The target is a TIR domain-containing protein from Mesoplasma florum.

Target sequence (residues cited without a prefix): MAKNIFISYVHKMNEIDKNKLSNILKLLEYNDCSVKKGEIKEKINDKKIFKEIKINYLSKADITIVLLDQHTMHRKHVDWEIKHSLKLLKKEKLEKIIFLFLKDYSNNNLFSEENCGKRISRIFNNNLASFDYFDNVIKDNKLIDILIKYSFNQNSKNFKGVMYKKLKQNLDCKICEKIN

Starting antibody Fv (heavy chain H: and light chain L:, each numbered sequentially): VH: DVQLQESGPSLVKPSQTLSLTCSVTGDIRFAHYLSWIRKFPGNRLEYMGFVLQNIGEEYNPSLKSRISITRDTSKNQYYLDLNSVTTEDTATYYCANVGVDYWGQGTLVTVSA VL: DIVLTQSPATLSVTPGNSVSLSCRASQSVRRFLHWYQQKSHESPRLLIKYTSQLLSGIPSRFSGSGSGTDFTLSINSVETEDFGMYFCQQSKEDVFTFGGGTKLEIK

The predicted pose of the binder on its target:
């Protein structure tokens, strides 16, 4: 039975990368249940948008994959999707969360709060997700299949400090403002 | 990029355990998918299995009762242990990473009385 | 286990001529078929991944084709540096398997 994969990404910045991953997941016989371009109208308010995402997308997911660059945690909707995925993970309704670092990400201090934000840094430190480079999945598509299938660290799950309140607005960032 | 180098004994006696080390250099923070492959005399290649850092491992069923692939994170090293060897385990042993895109130089291990 | 059968076992060719090497799988591996070259005293070198994707730095005279169970590595205008062993490998299953190899040698 095919697993449902929700891909969380910054739609205006990472659509090409999301489409590449979606094609790989399809080749591996996984179902991409993420939000497609244009499926949710931009003009509805944030609470209604997020309710739609929770009910019709995240609720169906077996796995959440996050495409991660320096600006991802500046974006409120990505933060909301991550936090809700953590809630589902804690309730054992989501199998795992996988982060894939995009090519323009720096290697130095990759998991620091300065580089990836407080929530993601704590997710890493608490062993709540798997992490790899997006380019490694592109180089060898089998890698994402292995990351989806294999997990042996469930006894170490620690949600301390990761469930704090979600962003109410995008964080200030010169690059993020250009795509707003 | 990742660089791999195998090390260990070149001669092992039958019934003993063959133990090899793969030393990993380069971007070691993401060098967590590592495989062992061996090449027999006569050019036959056999995939032995892999370990994915703190997630798990998968072994070739033909070796499952005898093989262990492990990691020491403090040394950036991966280990192959193959128990109860016979002369049929004589081969060149390679470690490889990232869908076997990177291979070490290989180390010949002879199992002989 | 998925068995990969390579043919011919040995292929003799005069430099400048073109050749094709065959790999057949016992069951469909879809596009998860890869090609390696191994020269004497060297480690295997990945040439082509996922049937037809040529790795960076590999000469354009190499190409791959096929799908499902039947795959071909083609070398257009063989050069002296191309002689050696060629292996196919499948990654459809988590435990990979390799073909028996084709030795490409000078005629």

Every structure described here is computed, and every effect reflects a model's assessment of the predicted interface rather than a measurement.

## Trial 1: H:G99 and L:S91

The replacements H:G99->N and L:S91->E are predicted to be severely damaging. In the parent, the best design so far, the backbone of H:G99 forms a hydrogen bond with D140, while L:S91 grazes K142. The variant cannot be placed reliably on the target, so its contacts are unknown. Both new residues are larger and may crowd the interface, but their effects cannot be separated.

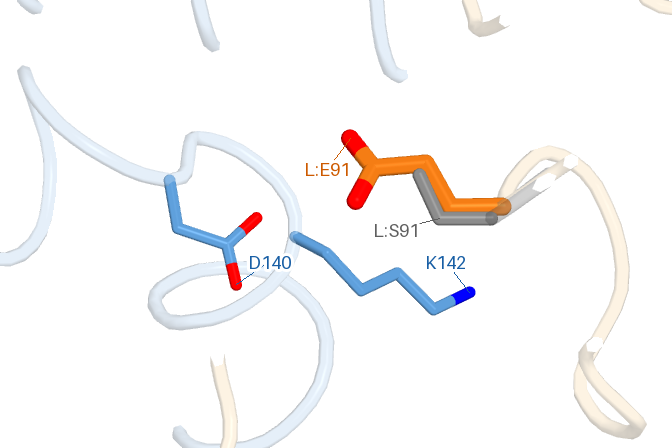
L:S91->E is overlaid on the parent's pose near D140 and K142, with the old side chain gray, the new one orange and target residues blue. The close-ups each come from a single predicted structure, whose polar contacts are dashed; the text follows the consensus of the predictions, so the two can differ.

## Trial 2: H:F30, H:G99 and L:Y50

Combining H:F30->Y, H:G99->A and L:Y50->F gives a large predicted loss. The binder shifts, bringing H:Y30 against N136. H:A99 meets L143, and its backbone bonds to K142 instead of D140. L:F50 keeps the tyrosine's contact with N141 and adds L28, K142 and D145. These contacts do not explain the loss: touching more residues need not make a better interface.

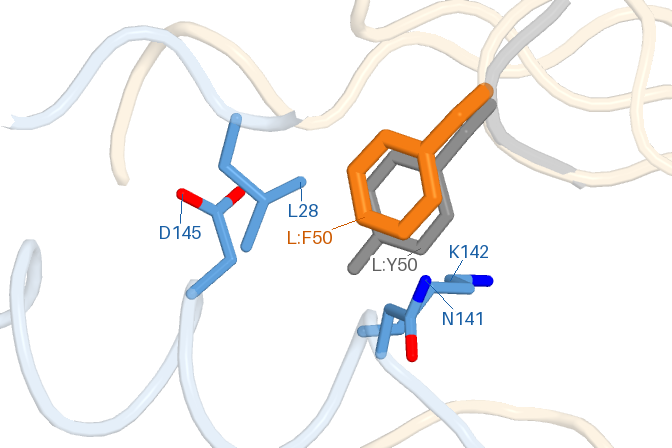
L:Y50->F is shown with L28, N141, K142 and D145, with the parent overlaid on the new pose.

## Trial 3: H:I55, H:V98 and L:S91

The set H:I55->V, H:V98->L and L:S91->G is strongly disfavored by the calculation. The parent's H:I55 rests against Y150 and F152, whereas the other two residues make only marginal contact. No dependable binding geometry emerges for the variant. Valine may cover the aromatic rings less well, or glycine may loosen the light-chain loop.

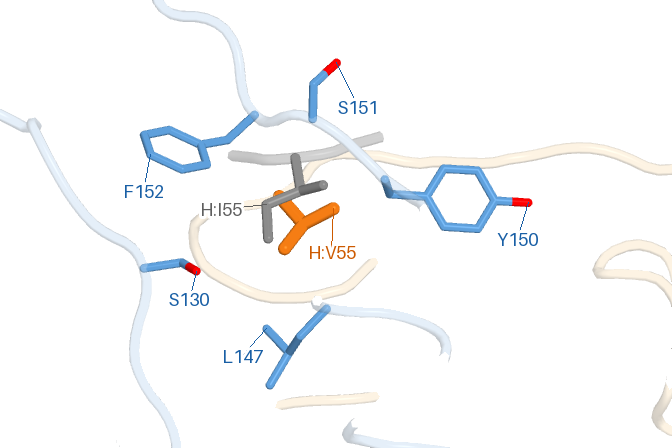
H:I55->V is shown among S130, L147, Y150, S151 and F152.

## Trial 4: H:D27 and L:D94

A large predicted loss follows H:D27->F and L:D94->V. H:D27 has no consistent partner in the parent. L:D94, although close to the like-charged D145, forms salt bridges with K142 and K149 and a hydrogen bond with Y150. A valine side chain can make none of these bonds, which is a plausible cause, but the variant's placement is too uncertain to check.

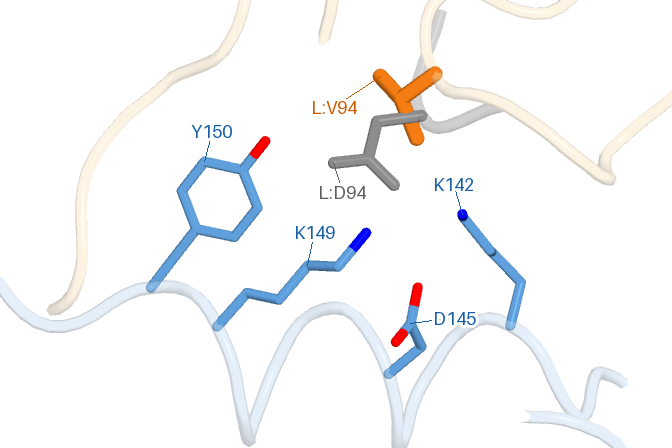
L:D94->V is overlaid on the parent's pose beside K142, D145, K149 and Y150.

## Trial 5: L:R30 and L:D94

Together, L:R30->W and L:D94->L are predicted to be damaging. Tryptophan still touches E29 but lacks arginine's salt bridge. Leucine likewise stays against Y150 while giving up the hydrogen bond and both lysine bridges. The binder shifts, and L:F96 leaves K142. The hydrophobic contacts apparently fail to compensate for the polar ones removed.

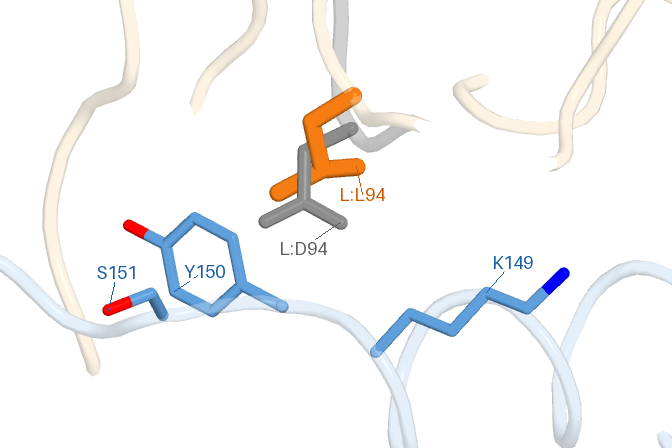
L:D94->L appears with K149, Y150 and S151, with the parent superimposed on the new pose.

## Trial 6: H:E57 and H:Y102

The pair H:E57->T and H:Y102->H is predicted to be tolerated, without a gain, so the parent is retained. The old residues only brush Y150 and K139, respectively, and neither new one keeps a regular contact. Elsewhere, H:L52 reaches I146 while H:E58 loses its packing against Y150. Both replaced positions appear peripheral.

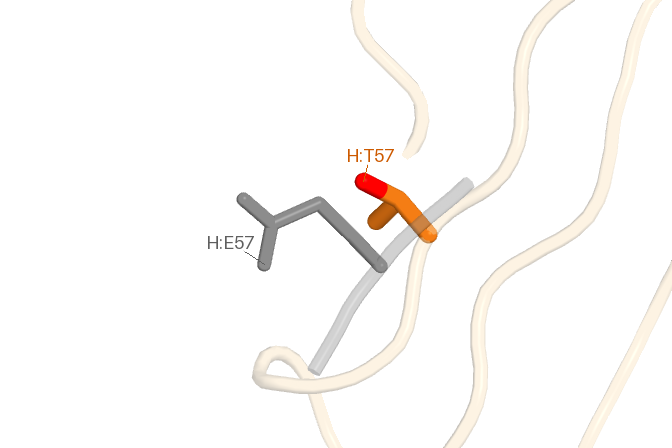
H:E57->T is shown with no target residue near enough to draw.

## Trial 7: H:E58, H:D101 and L:R30

With H:E58->D, H:D101->Q and L:R30->M, the calculation finds essentially no change, and the parent stays. The shorter H:D58 preserves the hydrogen bond and packing with Y150, and H:Q101 remains at the fringe of K139. Methionine touches E29 without a salt bridge, while H:D27 gains one with K139. The bridge from L:R30 therefore seems dispensable, or at least open to compensation.

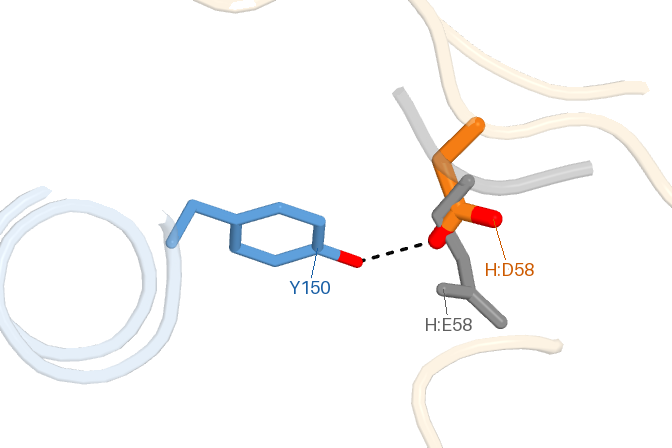
H:E58->D is shown beside Y150.

## Trial 8: H:D27, H:R29 and H:E57

The combination H:D27->Y, H:R29->H and H:E57->S is disfavored by the calculation. Where arginine only skims N107, H:H29 hydrogen-bonds to D104 and lies against Y133. The other new residues find no lasting partner. H:H32 loses its hydrogen bond to D132, but that also happens without penalty in trial 7, so the contacts leave this result unexplained.

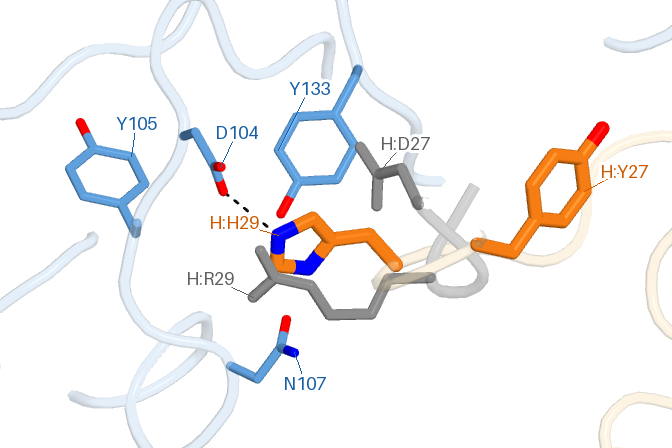
H:R29->H and H:D27->Y appear with D104, Y105, N107 and Y133, with the parent overlaid on the new pose.

## Trial 9: H:Y33, H:V98 and L:F32

The set H:Y33->R, H:V98->L and L:F32->Q is predicted to be advantageous, and the variant becomes the parent. In CDR-H1, a tyrosine resting on L143 gives way to an arginine that forms a salt bridge with D140 and lies along K142 and I146. Arginine suits such a mixed surface, having a charged tip on a hydrocarbon stem.

H:L98 makes no regular contact, and L:Q32 trades phenylalanine's packing against L28 for glancing contacts. H:V100 now meets K139, while the hydrogen bonds from H:H32 to D132 and H:G99 to D140 disappear. The new salt bridge is a plausible contributor, although no replacement is tested alone.

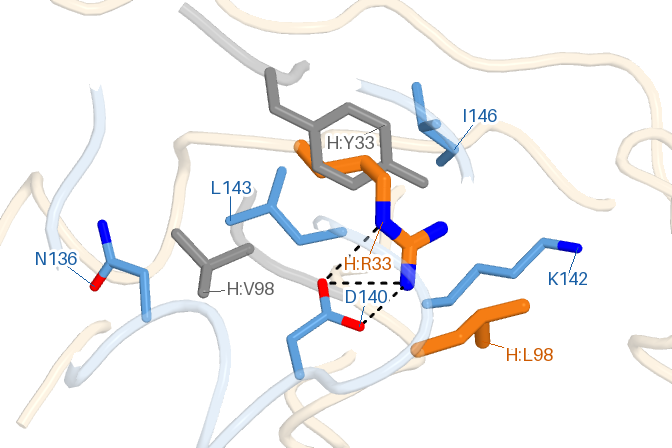
H:Y33->R and H:V98->L are shown with N136, D140, K142, L143 and I146.

## Trial 10: H:F50 and L:S91

Introducing H:F50->I and L:S91->A produces a large predicted loss. The phenylalanine in CDR-H2 reaches I146, whereas isoleucine has no stable target contact. L:A91 keeps the hydrogen bond to K142, which involves the backbone. The missing aromatic ring offers the more visible explanation, but every variant so far that replaces L:S91 also fares very poorly, so either replacement could be responsible.

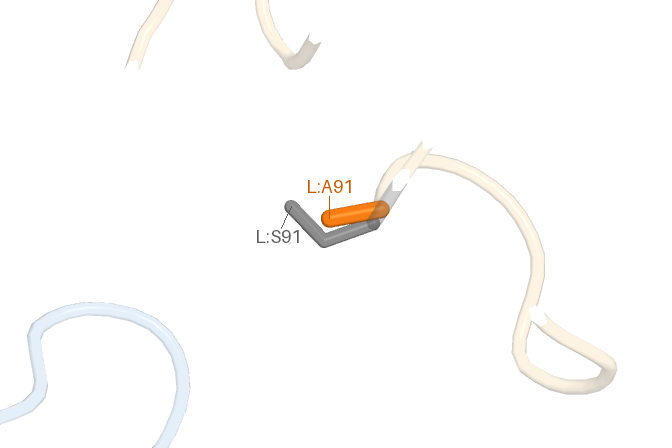
L:S91->A is shown without target residues, none being close enough to draw.

## Trial 11: H:G99 and L:K49

The replacements H:G99->Q and L:K49->H are predicted to be damaging. Glutamine presses against D140, which glycine only grazes in this parent, and the framework histidine comes just within reach of K139. However, H:R33 loses contact with K142, and L:D94 loses its bridge to K149. Asparagine, alanine and glutamine at H:99 all occur in disfavored variants, suggesting that CDR-H3 needs glycine's small size or flexibility, though each comes with other replacements.

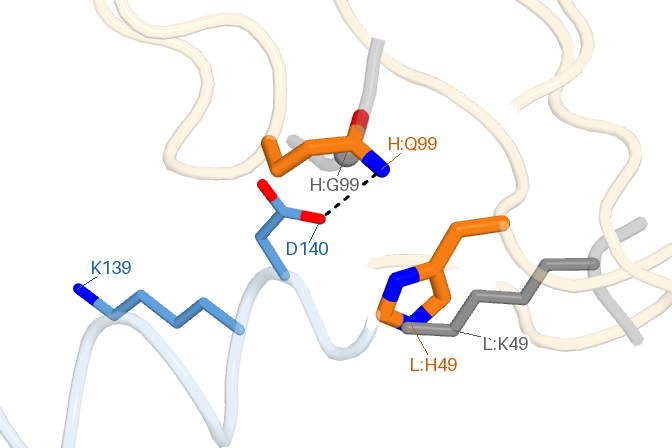
H:G99->Q and L:K49->H are shown near K139 and D140.

## Trial 12: H:N54 and H:E58

A predicted gain follows H:N54->Q and H:E58->D, and both are carried forward. Asparagine has no consistent partner, but glutamine, one methylene longer, lies against F131, D132 and Y133 in a target strand. H:D58 touches Y150 without glutamate's hydrogen bond. The binder shifts, bringing H:L52 to F152 and both H:R29 and H:H32 to K139. L:D94 loses its salt bridges but also escapes the like charge of D145.

Since H:E58->D belongs to a neutral combination in trial 7, the added reach at H:54 may matter more, although that comparison involves a different parent.

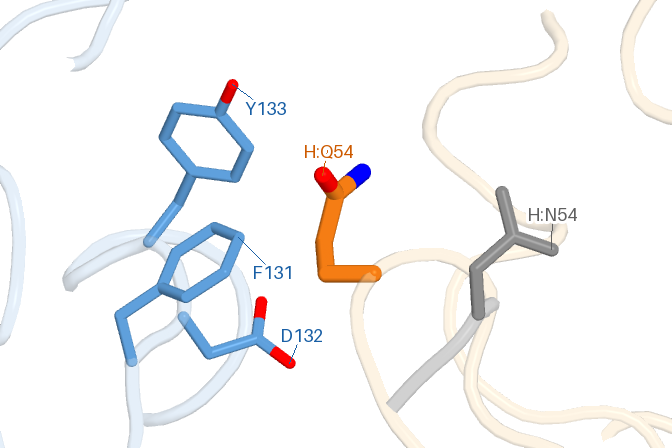
H:N54->Q appears with F131, D132 and Y133, with the parent superimposed on the new pose.

## Trial 13: L:Y50 and L:S91

The calculation strongly disfavors L:Y50->Q with L:S91->R. In the parent, the tyrosine covers L27, L28 and N141, and the serine sits against K142 with a backbone hydrogen bond. The model finds no reliable arrangement for the variant. Glutamine removes a broad aromatic surface, and arginine would put bulk and positive charge beside a lysine; either could account for the loss.

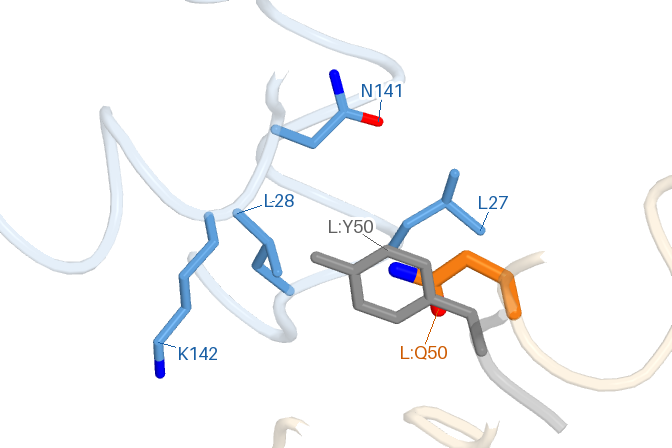
L:Y50->Q is shown with L27, L28, N141 and K142.

## Trial 14: H:I55 and L:R30

The pair H:I55->L and L:R30->S is favored by the calculation and enters the parent. Leucine, which branches farther from the backbone than isoleucine, keeps F152 and exchanges S130 for F131 and Q154. Serine substitutes a hydrogen bond for the salt bridge to E29. Meanwhile, H:D58 gains a hydrogen bond to Y150, and L:D94 recovers its bridge to K149. A closer fit to the phenylalanines and these polar bonds may both contribute.

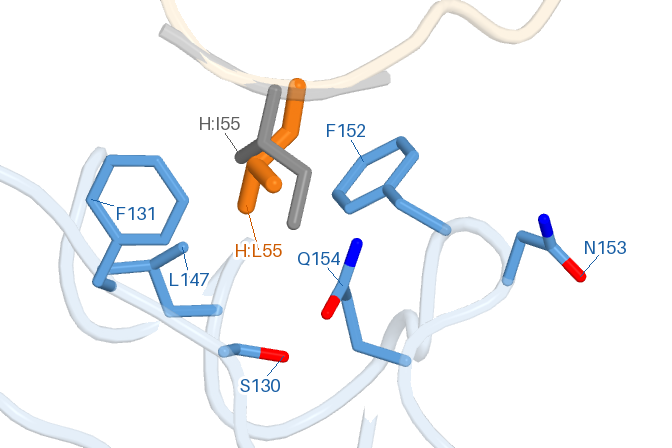
H:I55->L is shown among S130, F131, L147, F152, N153 and Q154.

## Trial 15: H:Q54 and H:L55

Combining H:Q54->R with the reversion H:L55->I gives a predicted loss, so neither is kept. Arginine contacts F152 instead of F131 and Y133. Isoleucine retains F131 but leaves F152 and Q154 for F101, L110, F111, D132 and Y133. At the same time, H:R29 and H:H32 lose K139, and H:R33 loses I146. The new CDR-H2 contacts seem to come at the expense of those in CDR-H1.

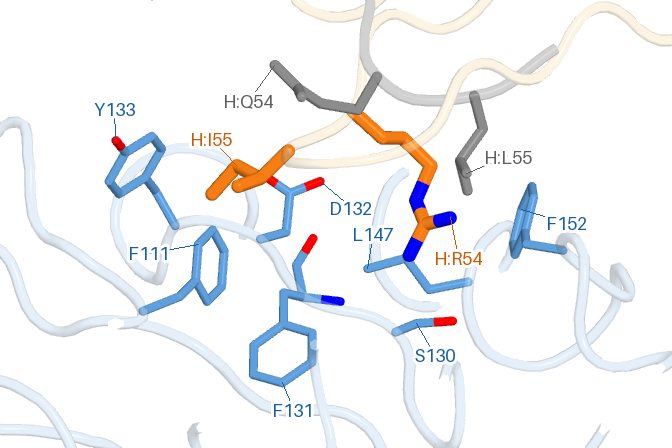
H:L55->I and H:Q54->R appear with target residues including F111, F131, Y133 and F152, with the parent overlaid on the new pose.

## The resulting design

The best design is that of trial 14, a large predicted gain over the start. It carries H:Y33->R, H:N54->Q, H:I55->L, H:E58->D, H:V98->L, L:R30->S and L:F32->Q, and its interface is modelled with confidence.

Final sequence: VH: DVQLQESGPSLVKPSQTLSLTCSVTGDIRFAHRLSWIRKFPGNRLEYMGFVLQQLGEDYNPSLKSRISITRDTSKNQYYLDLNSVTTEDTATYYCANLGVDYWGQGTLVTVSA VL: DIVLTQSPATLSVTPGNSVSLSCRASQSVSRQLHWYQQKSHESPRLLIKYTSQLLSGIPSRFSGSGSGTDFTLSINSVETEDFGMYFCQQSKEDVFTFGGGTKLEIK

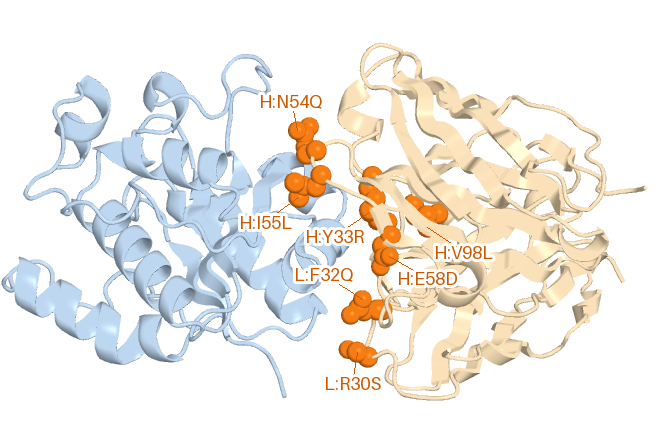
The final complex shows the target in pale blue and the binder in pale orange, with side chains that differ from the start as orange spheres.

The predictions favor a binder that matches the charges along K139 to Y150 and covers the neighboring hydrophobic residues. On the polar side, this means arginine at H:33 for D140, aspartate at L:94 for K149 and Y150, and an acidic residue at H:58 for Y150. E29 is served by a small hydrogen-bonding residue at L:30 alongside the positive L:K92.

For packing, they favor aromatic rings at H:50, against I146, Y150 and F152, and at L:50, against L27 and N141. Leucines at H:52 and H:55 meet F152, glutamine at H:54 reaches F131 and Y133, and H:H32 and L:F96 lie against K139 and K142, respectively.

The changes to avoid are replacing H:G99 or L:S91, making L:94 hydrophobic, removing the ring at H:50 or L:50, and pairing arginine at H:54 with isoleucine at H:55. Because every trial combines replacements, each of these predicted preferences remains an inference.